# Reworking a nanobody against a NADAR family protein

The nanobody covered a mostly helical surface on a NADAR family protein from Rhodobacterales. A hydrophobic patch lay there among arginines and acidic side chains, with a loop alongside.

Target sequence: MSTFKVWGKRFECAEQAMMYGKAHLFGDGKIAGEILKTDDPGRQKALGRKVRGFDEETWSAERVRIVAEVSLAKYEQNRGLRRKLLQTGERPLAEASPIDFIWGIGLDATNASQTPTDQWPGANLLGRVLMGVRDVMRDAHTNEIPAVEPTGIMKEGSS

Starting nanobody: QVQLVESGGGLVQAGDSLRLSCAASGRTSNVRTLGWFRQALGKEREFVAVIIMSIDYEYYTDSVKGRFTISRDNAKNTVYLQMNSLKPEDTAVYYCARRVARYDSSGTPYRTYRYWGQGTQVTVSS

Structure prediction before any mutation:
């Protein structure tokens, strides 16, 4: 569980906040309200797929901003998660998912560890956001420099 | 080597605006973040605003959201902080800062460095 506040609202996890942000972007107050009532990330994601007024071009233009806002709030407000993020040092971060080619790398964790980063088939938008968040957290919390962990691949949503 | 020089500070009244500038000389590639920190008398330096270069996203500490705007002019290698609706609690020395990455021969980042300016005083009288 990783509760945090963003946009003047409390969220129980990053998925809830991201799907709420999607619903709000398209003006779907009904779906936005249903997302707030659901504590299951799978149902939150399913509700996000039902957002009315969805336009792919608008979503593609705004989704990185929304995920960055959520991620910055999450890691700013949760010291334990922030510590774990900073422990990755300067290693490339990746969302290992064999089916998600936008937010993930399009590979499972085993194949990712055997594949050079420039050959990953997915865009890894989540990893790219998290590496930016890591830089900000290091800059904002200069007295929190933990020991670096040996692995550089990190799956978002764990906890 | 990067040298950062802040300007634009001064003494103003509550409610006024100021625009801070930070000009950089030297190496300007591989910049990860461009930002502003501040330090009030007797307090630790605190984060104010940053641009995350890789995703072109601006992030602000809560106390300045809606009042301060960070921006940049890449041609002049300069970052700005527009400070509107200033309050006495904004009184501080303001520092610009950059985080710059170094890469190994395979293109993998292995270290970042933090560069600071000398600071510019902003004083907001009540």
């Amino acid at each position: 569980m990783s509760t945090f506040k963003v946009w003047g609202k409390r969220f129980e996890c990053a998925e809830q906040a991201m799907m709420y942000g999607k619903a709000h972007l398209f003006g779907d107050g009904k779906i936005a309200g249903e997302i707030l009532k659901t504590d299951d990330p799978g149902r939150q994601k399913a509700l996000g797929r039902k957002v009315r007024g969805f336009d792919e071009e608008t979503w593609s233009a705004e989704r990185v901003r929304i995920v960055a806002e959520v991620s910055l709030a999450k890691y700013e407000q949760n010291r334990g998660l922030r510590r774990k993020l900073l422990q990755t040092g300067e290693r490339p971060l990746a969302e290992a998912s064999p089916i998600d080619f936008i937010w993930g790398i399009g590979l499972d964790a085993t194949n990712a560890s055997q594949t050079p980063t420039d050959q990953w088939p997915g865009a890894n938008l989540l990893g790219r956001v998290l590496m930016g968040v890591r830089d900000v957290m290091r800059d904002a919390h200069t007295n929190e420099i933990p020991a670096v962990e040996p692995t550089g691949i990190m799956k978002e949503g764990s906890s | 080597q990067v040298q950062l020089v802040e300007s634009g500070g001064g003494l103003v009244q509550a409610g006024d605006s100021l625009r801070l500038s930070c000009a950089a000389s030297g190496r300007t590639s591989n910049v990860r973040t461009l930002g502003w920190f501040r330090q009030a008398l007797g307090k630790e330096r605190e984060f104010v605003a940053v641009i995350i270069m890789s995703i072109d996203y601006e992030y602000y500490t809560d106390s300045v959201k809606g009042r301060f705007t960070i921006s940049r002019d890449n041609a002049k290698n300069t970052v700005y902080l527009q400070m509107n609706s200033l309050k006495p609690e904004d009184t501080a020395v303001y520092y610009c800062a950059r985080r710059v990455a170094r890469y190994d021969s395979s293109g993998t980042p292995y270290r970042t460095y933090r560069y600071w300016g000398q600071g510019t005083q902003v004083t907001v009288s009540s």

All structures and binding effects described here were computed, not measured. Residues are numbered sequentially along each chain, not by an antibody scheme.

At the start, the binder's CDR2 lay across the target's Val64, Ala68, Leu72 and Val136, while arginines from CDR1 and CDR3 paired with the target's Glu90, Asp135 and Asp139. Each trial altered the best design so far, called the reference.

## Trial 1: Y110E

The binder's Tyr110, in CDR3, only grazed the target's Glu90. Compared with the reference, the binder carrying Y110E showed a predicted loss of affinity. Glu110 made equally little contact, and the binder shifted, losing some packing against the target's Asp135, Val136 and Arg138. Repulsion between the neighboring glutamates may have been responsible.

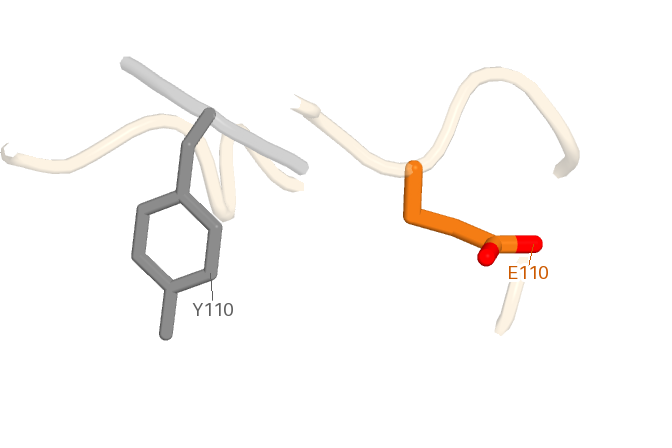
Y110E, with the old binder overlaid on the new pose, the old side chain gray and the new orange; target residues, blue in the close-ups, are too distant to appear here. Each close-up shows one of several predicted models, with close polar atoms joined by dashes; the text counts only contacts that most of the models share.

## Trial 2: Y57V and Y110V

Tyr57, in CDR2, rested against the target's Arg65, Ala68, Glu69 and Leu72 and hydrogen-bonded to Glu69. Tyr110 was replaced alongside it. The variant's predicted affinity came out ahead, and it became the reference.

Val57 kept only the target's Arg65 and Ala68, and Val110 had no lasting partner. Fewer contacts did not explain the gain, and neither replacement could be credited alone.

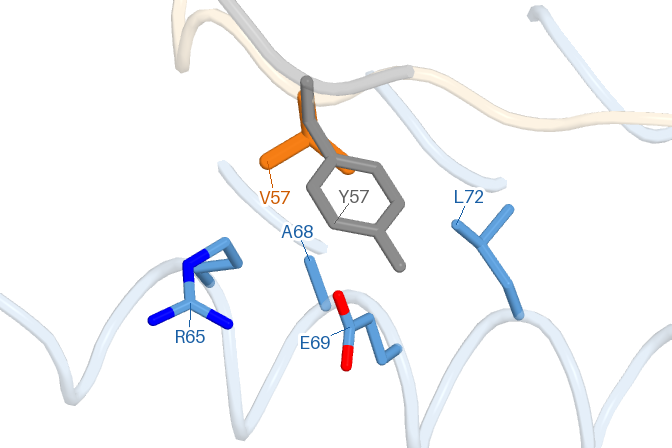
Y57V beside the target's Arg65, Ala68, Glu69 and Leu72.

## Trial 3: T108D

Thr108, in CDR3, leaned on the target's loop residue Pro92. According to the prediction, T108D made the binder worse at holding the target. Asp108 found no stable contact, the binder moved, and its Thr112 let go of the target's Glu90. Added negative charge probably suited this acidic loop poorly.

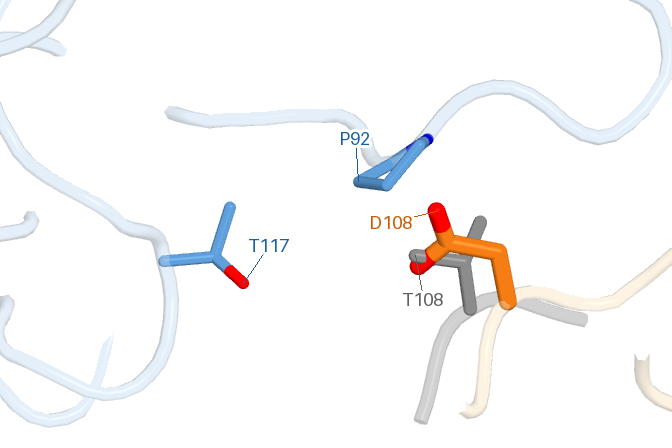
T108D with the target's Pro92 and Thr117.

## Trial 4: S54V

Ser54, in CDR2, brushed the target's Arg128. Relative to the reference, the binder carrying S54V lost predicted affinity. Val54 did pack against the arginine, but a nonpolar side chain presumably made a poor neighbor for that charged group.

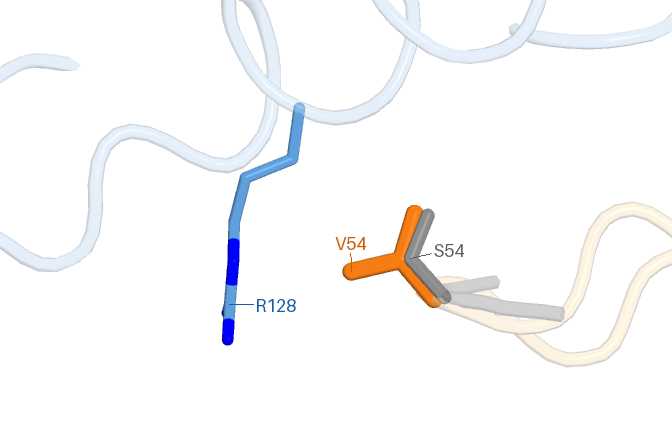
S54V next to the target's Arg128.

## Trial 5: R99H and G107Q

In CDR3, Arg99 formed a salt bridge with the target's Asp139 and lay against Asp135 and Arg138, while Gly107 skimmed the target's Thr117. The variant's computed affinity fell far behind the reference's.

His99 still touched both aspartates but offered Asp139 only a hydrogen bond. Gln107 had no lasting contact, and the binder shifted. The missing salt bridge was a likely cause, although the two replacements were not separated.

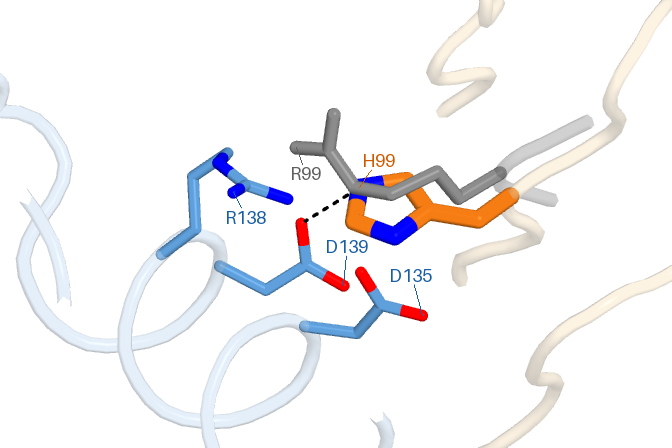
R99H among the target's Asp135, Arg138 and Asp139.

## Trial 6: I55Y

Ile55, in CDR2, sat against the target's Val64 and Val129. The prediction left the I55Y binder about as good at holding the target, so the reference stayed.

Tyr55 kept both contacts, reached the target's Ala68 and hydrogen-bonded to the backbone of Val129. Losses elsewhere, including the salt bridge from the binder's Arg32 to the target's Glu90, may have canceled those gains.

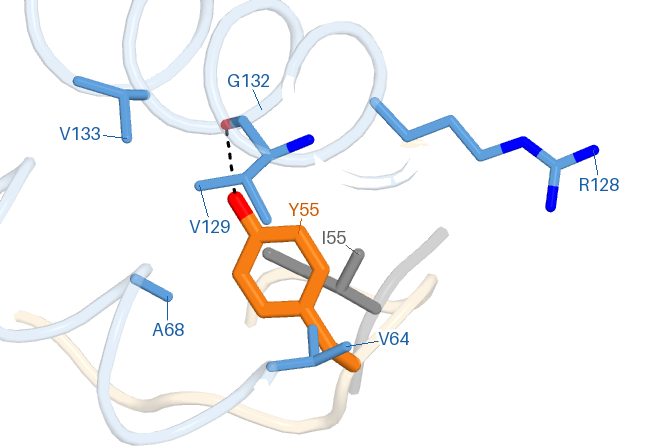
I55Y with the target's Val64, Ala68, Val129 and neighboring residues.

## Trial 7: R32Y and R111Y

Arg32, in CDR1, formed salt bridges with the target's Glu90 and Asp135, while Arg111, in CDR3, scarcely reached Glu90. Compared with the reference, the binder carrying both replacements showed a large predicted loss of affinity.

In a shifted pose, Tyr32 packed against the target's Gly132 and Asp135 and hydrogen-bonded to the Gly132 backbone. Tyr111 held nothing steadily. Removing two positive charges near an acidic patch probably outweighed the new contacts.

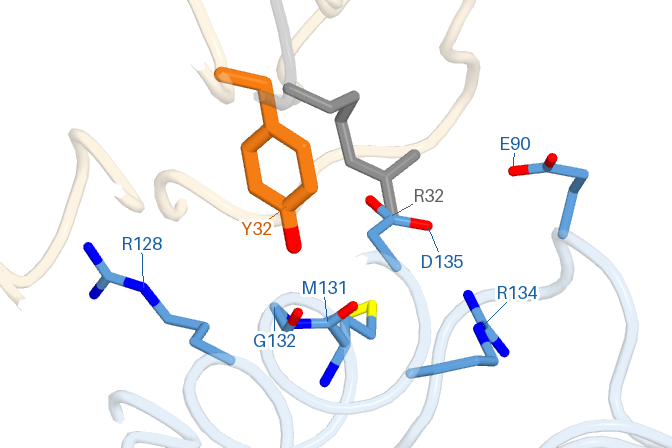
R32Y near the target's Glu90, Gly132 and Asp135.

## Trial 8: R32S

Here Arg32, with its bridges to the target's Glu90 and Asp135, was replaced alone. The predicted affinity of the R32S variant came out far behind. Ser32 made no lasting contact, and the binder moved. Short and neutral, serine could not bridge the acids, which suggested that Arg32 anchored the interface.

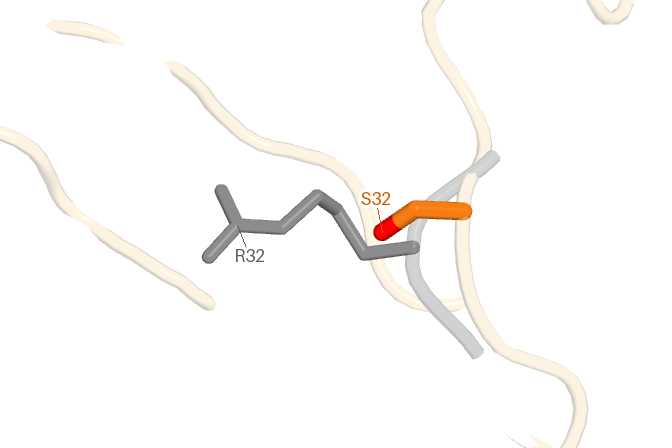
R32S, with the old binder overlaid on the new pose and no target residue near enough to draw.

## Trial 9: T108L and R114Y

In CDR3, Thr108 rested on the target's Pro92, and Arg114 formed a salt bridge with the target's Asp139. According to the prediction, the pair left the binder's hold about the same, and the reference was kept.

Leu108 only brushed the target's Pro92 and Thr117, while Tyr114 hydrogen-bonded to Asp139. That bond may have stood in for the salt bridge, though opposing effects could not be excluded.

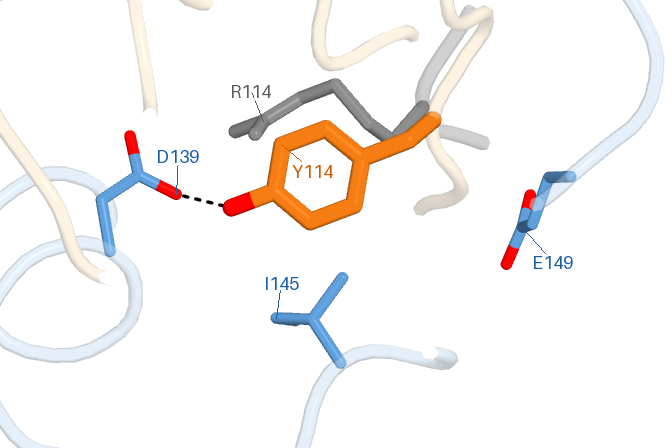
R114Y with the target's Asp139, Ile145 and Glu149.

## Trial 10: R32K and T112S

Arg32 bridged the target's Glu90 and Asp135, and Thr112, in CDR3, packed against Glu90 and hydrogen-bonded to it. The binder carrying both replacements showed essentially no predicted change in affinity, so neither was carried forward.

Lys32 kept both salt bridges, and Ser112 bonded to the target's Glu90 through backbone and side chain. Either both replacements were neutral or one offset the other.

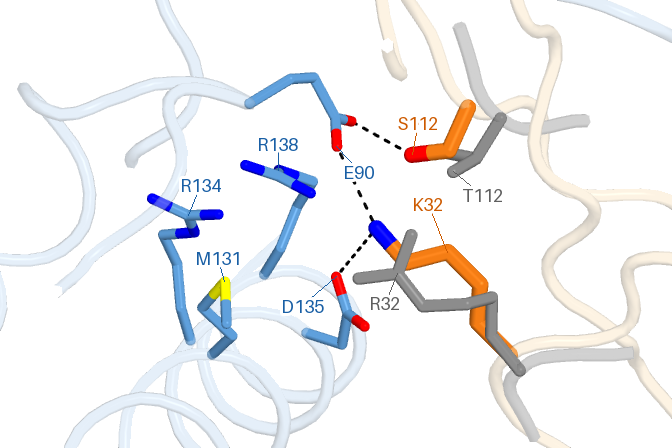
R32K and T112S around the target's Glu90, Asp135 and Arg138.

## Trial 11: I55V and Y59R

In CDR2, Ile55 touched the target's Val64 and Val129, and Tyr59 covered the target's Leu72 and Val136. The variant's modelled affinity came out behind the reference's.

Val55 retained both partners. Arg59 stayed on the target's Leu72 and hydrogen-bonded to the Glu69 backbone, but left Val136. Trading an aromatic ring for a charge on this hydrophobic patch was the likelier cost, though the smaller valine may have contributed.

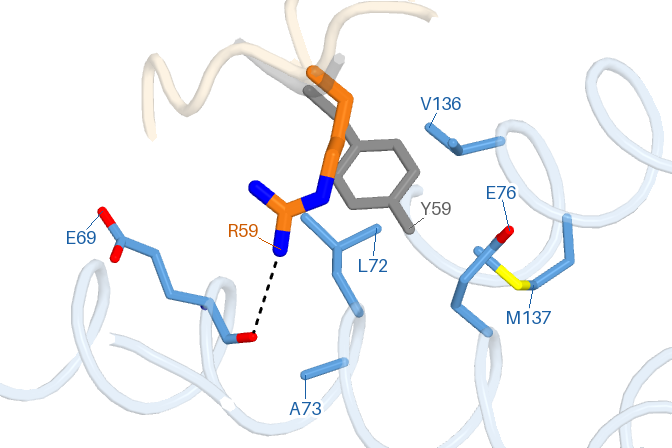
Y59R near the target's Glu69, Leu72 and Val136.

## Trial 12: R32K and V110Y

Arg32, paired with the target's Glu90 and Asp135, was replaced together with Val110, which had no regular partner. The prediction made this binder much worse at holding the target.

This time Lys32 formed neither salt bridge and merely grazed the target's Asp135, while Tyr110 made no lasting contact. Lysine may have held the two acids less reliably than arginine's broad guanidinium group, or the tyrosine may have disturbed the site.

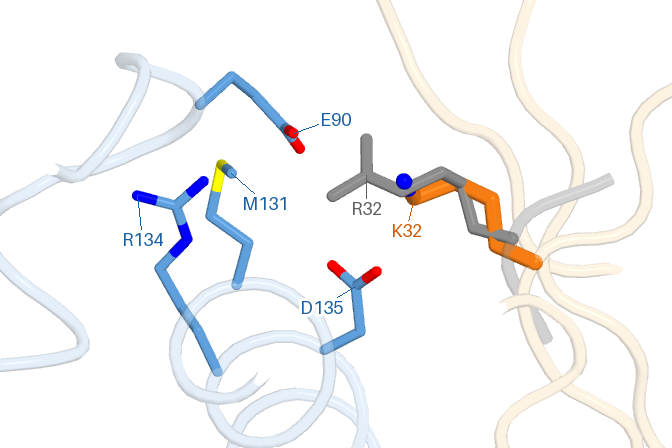
R32K with the target's Glu90, Met131, Arg134 and Asp135.

## Trial 13: T112S

Thr112, packed against and hydrogen-bonded to the target's Glu90, was now replaced alone. The binder carrying T112S showed a predicted gain in affinity and became the reference.

Ser112 again engaged the target's Glu90 through both backbone and side chain. Dropping the methyl group probably allowed better bonding geometry. In hindsight, R32K seemed to have offset this benefit in trial 10.

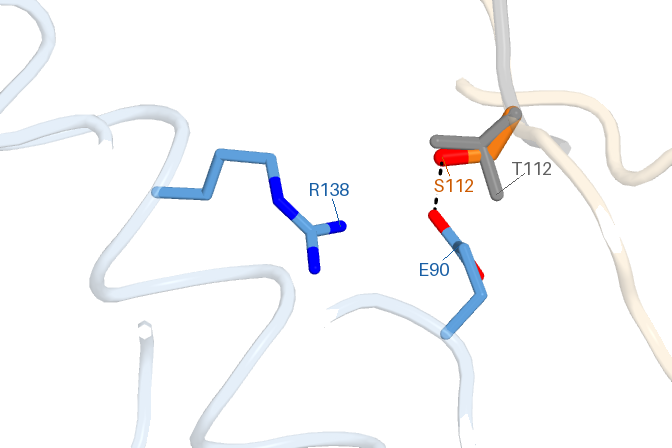
T112S with the target's Glu90 and Arg138.

## Trial 14: S54P and R114Q

Ser54 now made a backbone hydrogen bond with the target's Arg128, and Arg114 still bridged to the target's Asp139. Set against the reference, the variant's predicted affinity came out behind.

Pro54 and Gln114 hardly reached those partners. The binder shifted, and its Ser112 lost the backbone bond to the target's Glu90. Proline's constraint on the loop, glutamine's lack of charge, or both could have been responsible.

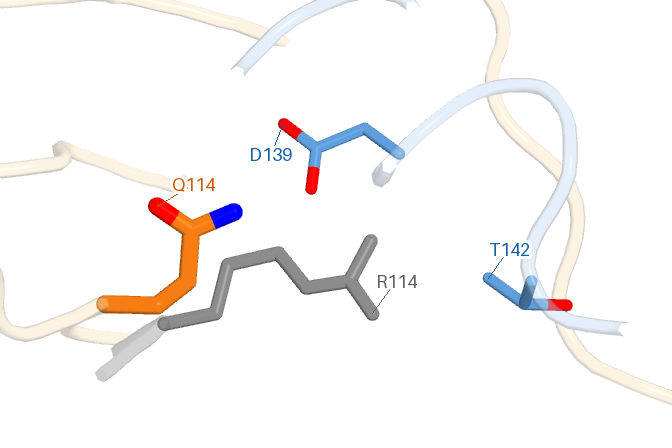
R114Q beside the target's Asp139 and Thr142.

## Trial 15: S54D

Ser54, with its backbone bond to the target's Arg128, was replaced alone. According to the prediction, S54D made the binder better at holding the target, and this variant became the reference.

Asp54 kept the bond and added a salt bridge to the same arginine. The pose shifted, and the binder's Asp56 gained a backbone hydrogen bond with the target's Arg65. Charge pairing probably supplied what valine and proline could not.

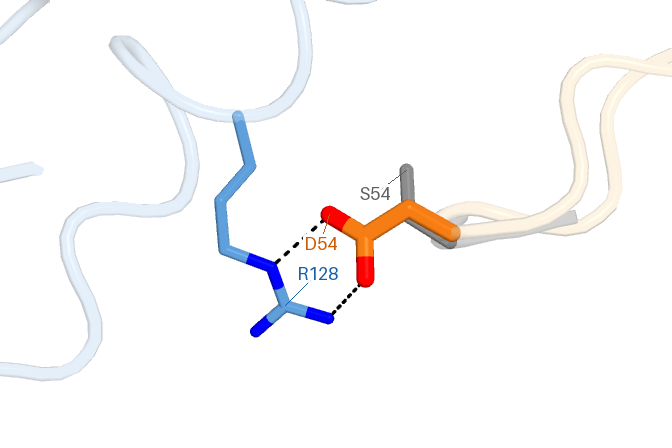
S54D next to the target's Arg128.

## Trial 16: Y113H

Tyr113, in CDR3, had no lasting contact with the target. The binder carrying Y113H showed about the same predicted affinity as the reference and was not kept. His113 was equally unengaged, so the position seemed to matter little, although neighboring Arg114 lost its packing against the target's Asp139.

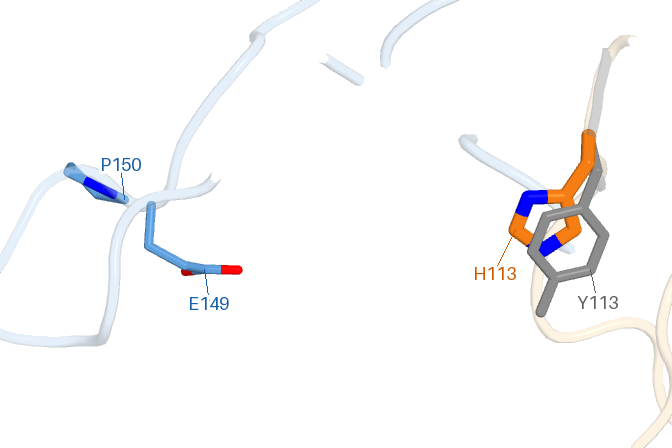
Y113H with the target's Glu149 and Pro150.

## Trial 17: V57Y

Val57, resting on the target's Arg65 and Ala68, was returned to tyrosine. The variant's computed affinity came out roughly even, and valine stayed.

Tyr57 regained packing against the target's Glu69 and Leu72, but the binder's Asp56 and Glu58 lost a hydrogen bond and a salt bridge, respectively, with the target's Arg65. These effects may have balanced. The tie hinted that Y110V had contributed in trial 2, although the surrounding sequence had since changed.

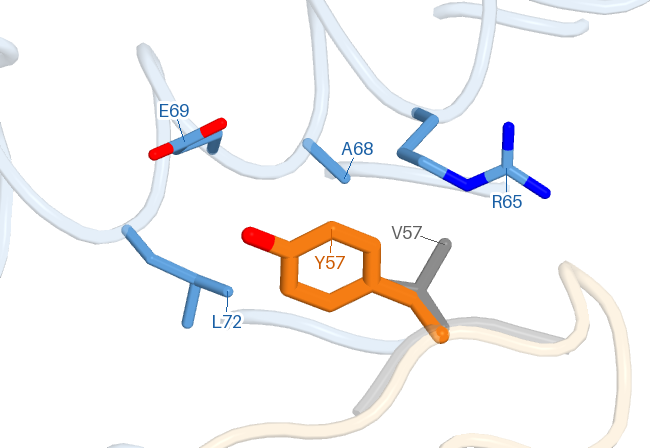
V57Y beside the target's Arg65, Ala68, Glu69 and Leu72.

## Trial 18: R99V

Arg99 bridged to the target's Asp139 and lay against Asp135 and Arg138. According to the prediction, R99V made the binder far worse at holding the target.

Val99 touched only the target's Asp135. The binder shifted, and its Ile52 came off the target's Val136. As with histidine, losing a long, positive side chain probably removed an anchor.

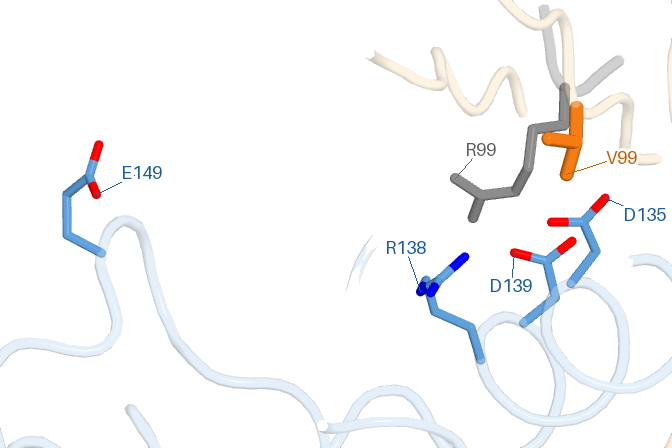
R99V with the target's Asp135, Arg138 and Asp139.

## What the predictions favored

The best design came from trial 15 and carried S54D, Y57V, Y110V and T112S. Its predicted binding was far better than the starting nanobody's, and its interface was modelled with confidence.

Final nanobody: QVQLVESGGGLVQAGDSLRLSCAASGRTSNVRTLGWFRQALGKEREFVAVIIMDIDVEYYTDSVKGRFTISRDNAKNTVYLQMNSLKPEDTAVYYCARRVARYDSSGTPVRSYRYWGQGTQVTVSS

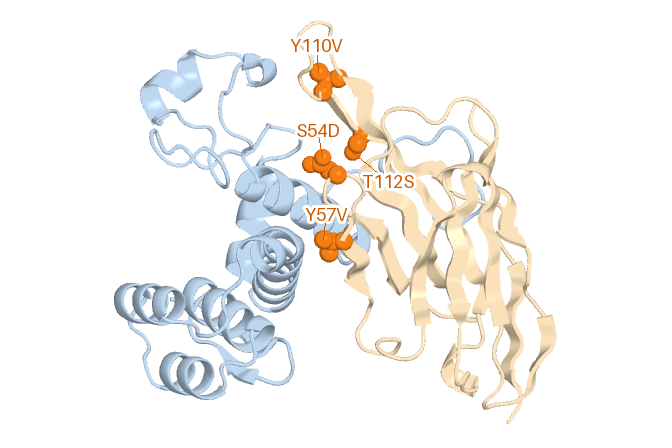
The final complex, with the target pale blue, the binder pale orange and the side chains that differ from the start as orange spheres.

Above all, the predictions favored arginines at binder positions 32 and 99, facing the target's Glu90, Asp135 and Asp139. They also favored aspartate at 54, opposite the target's Arg128, and serine at 112, bonded to Glu90. The binder's Val50, Ile52, Ile55 and Tyr59 covered the hydrophobic patch formed by the target's Val64, Leu72, Val129 and Val136. Binder positions 55 and 57 tolerated tyrosine, and 114 appeared to need either a salt bridge or a hydrogen bond to the target's Asp139.

The predictions argued against acids at binder positions 108 and 110, near the target's Glu90 loop, against a nonpolar residue at 54, and, less certainly, against arginine at 59. They argued most strongly against removing the positive charge at 32 or 99.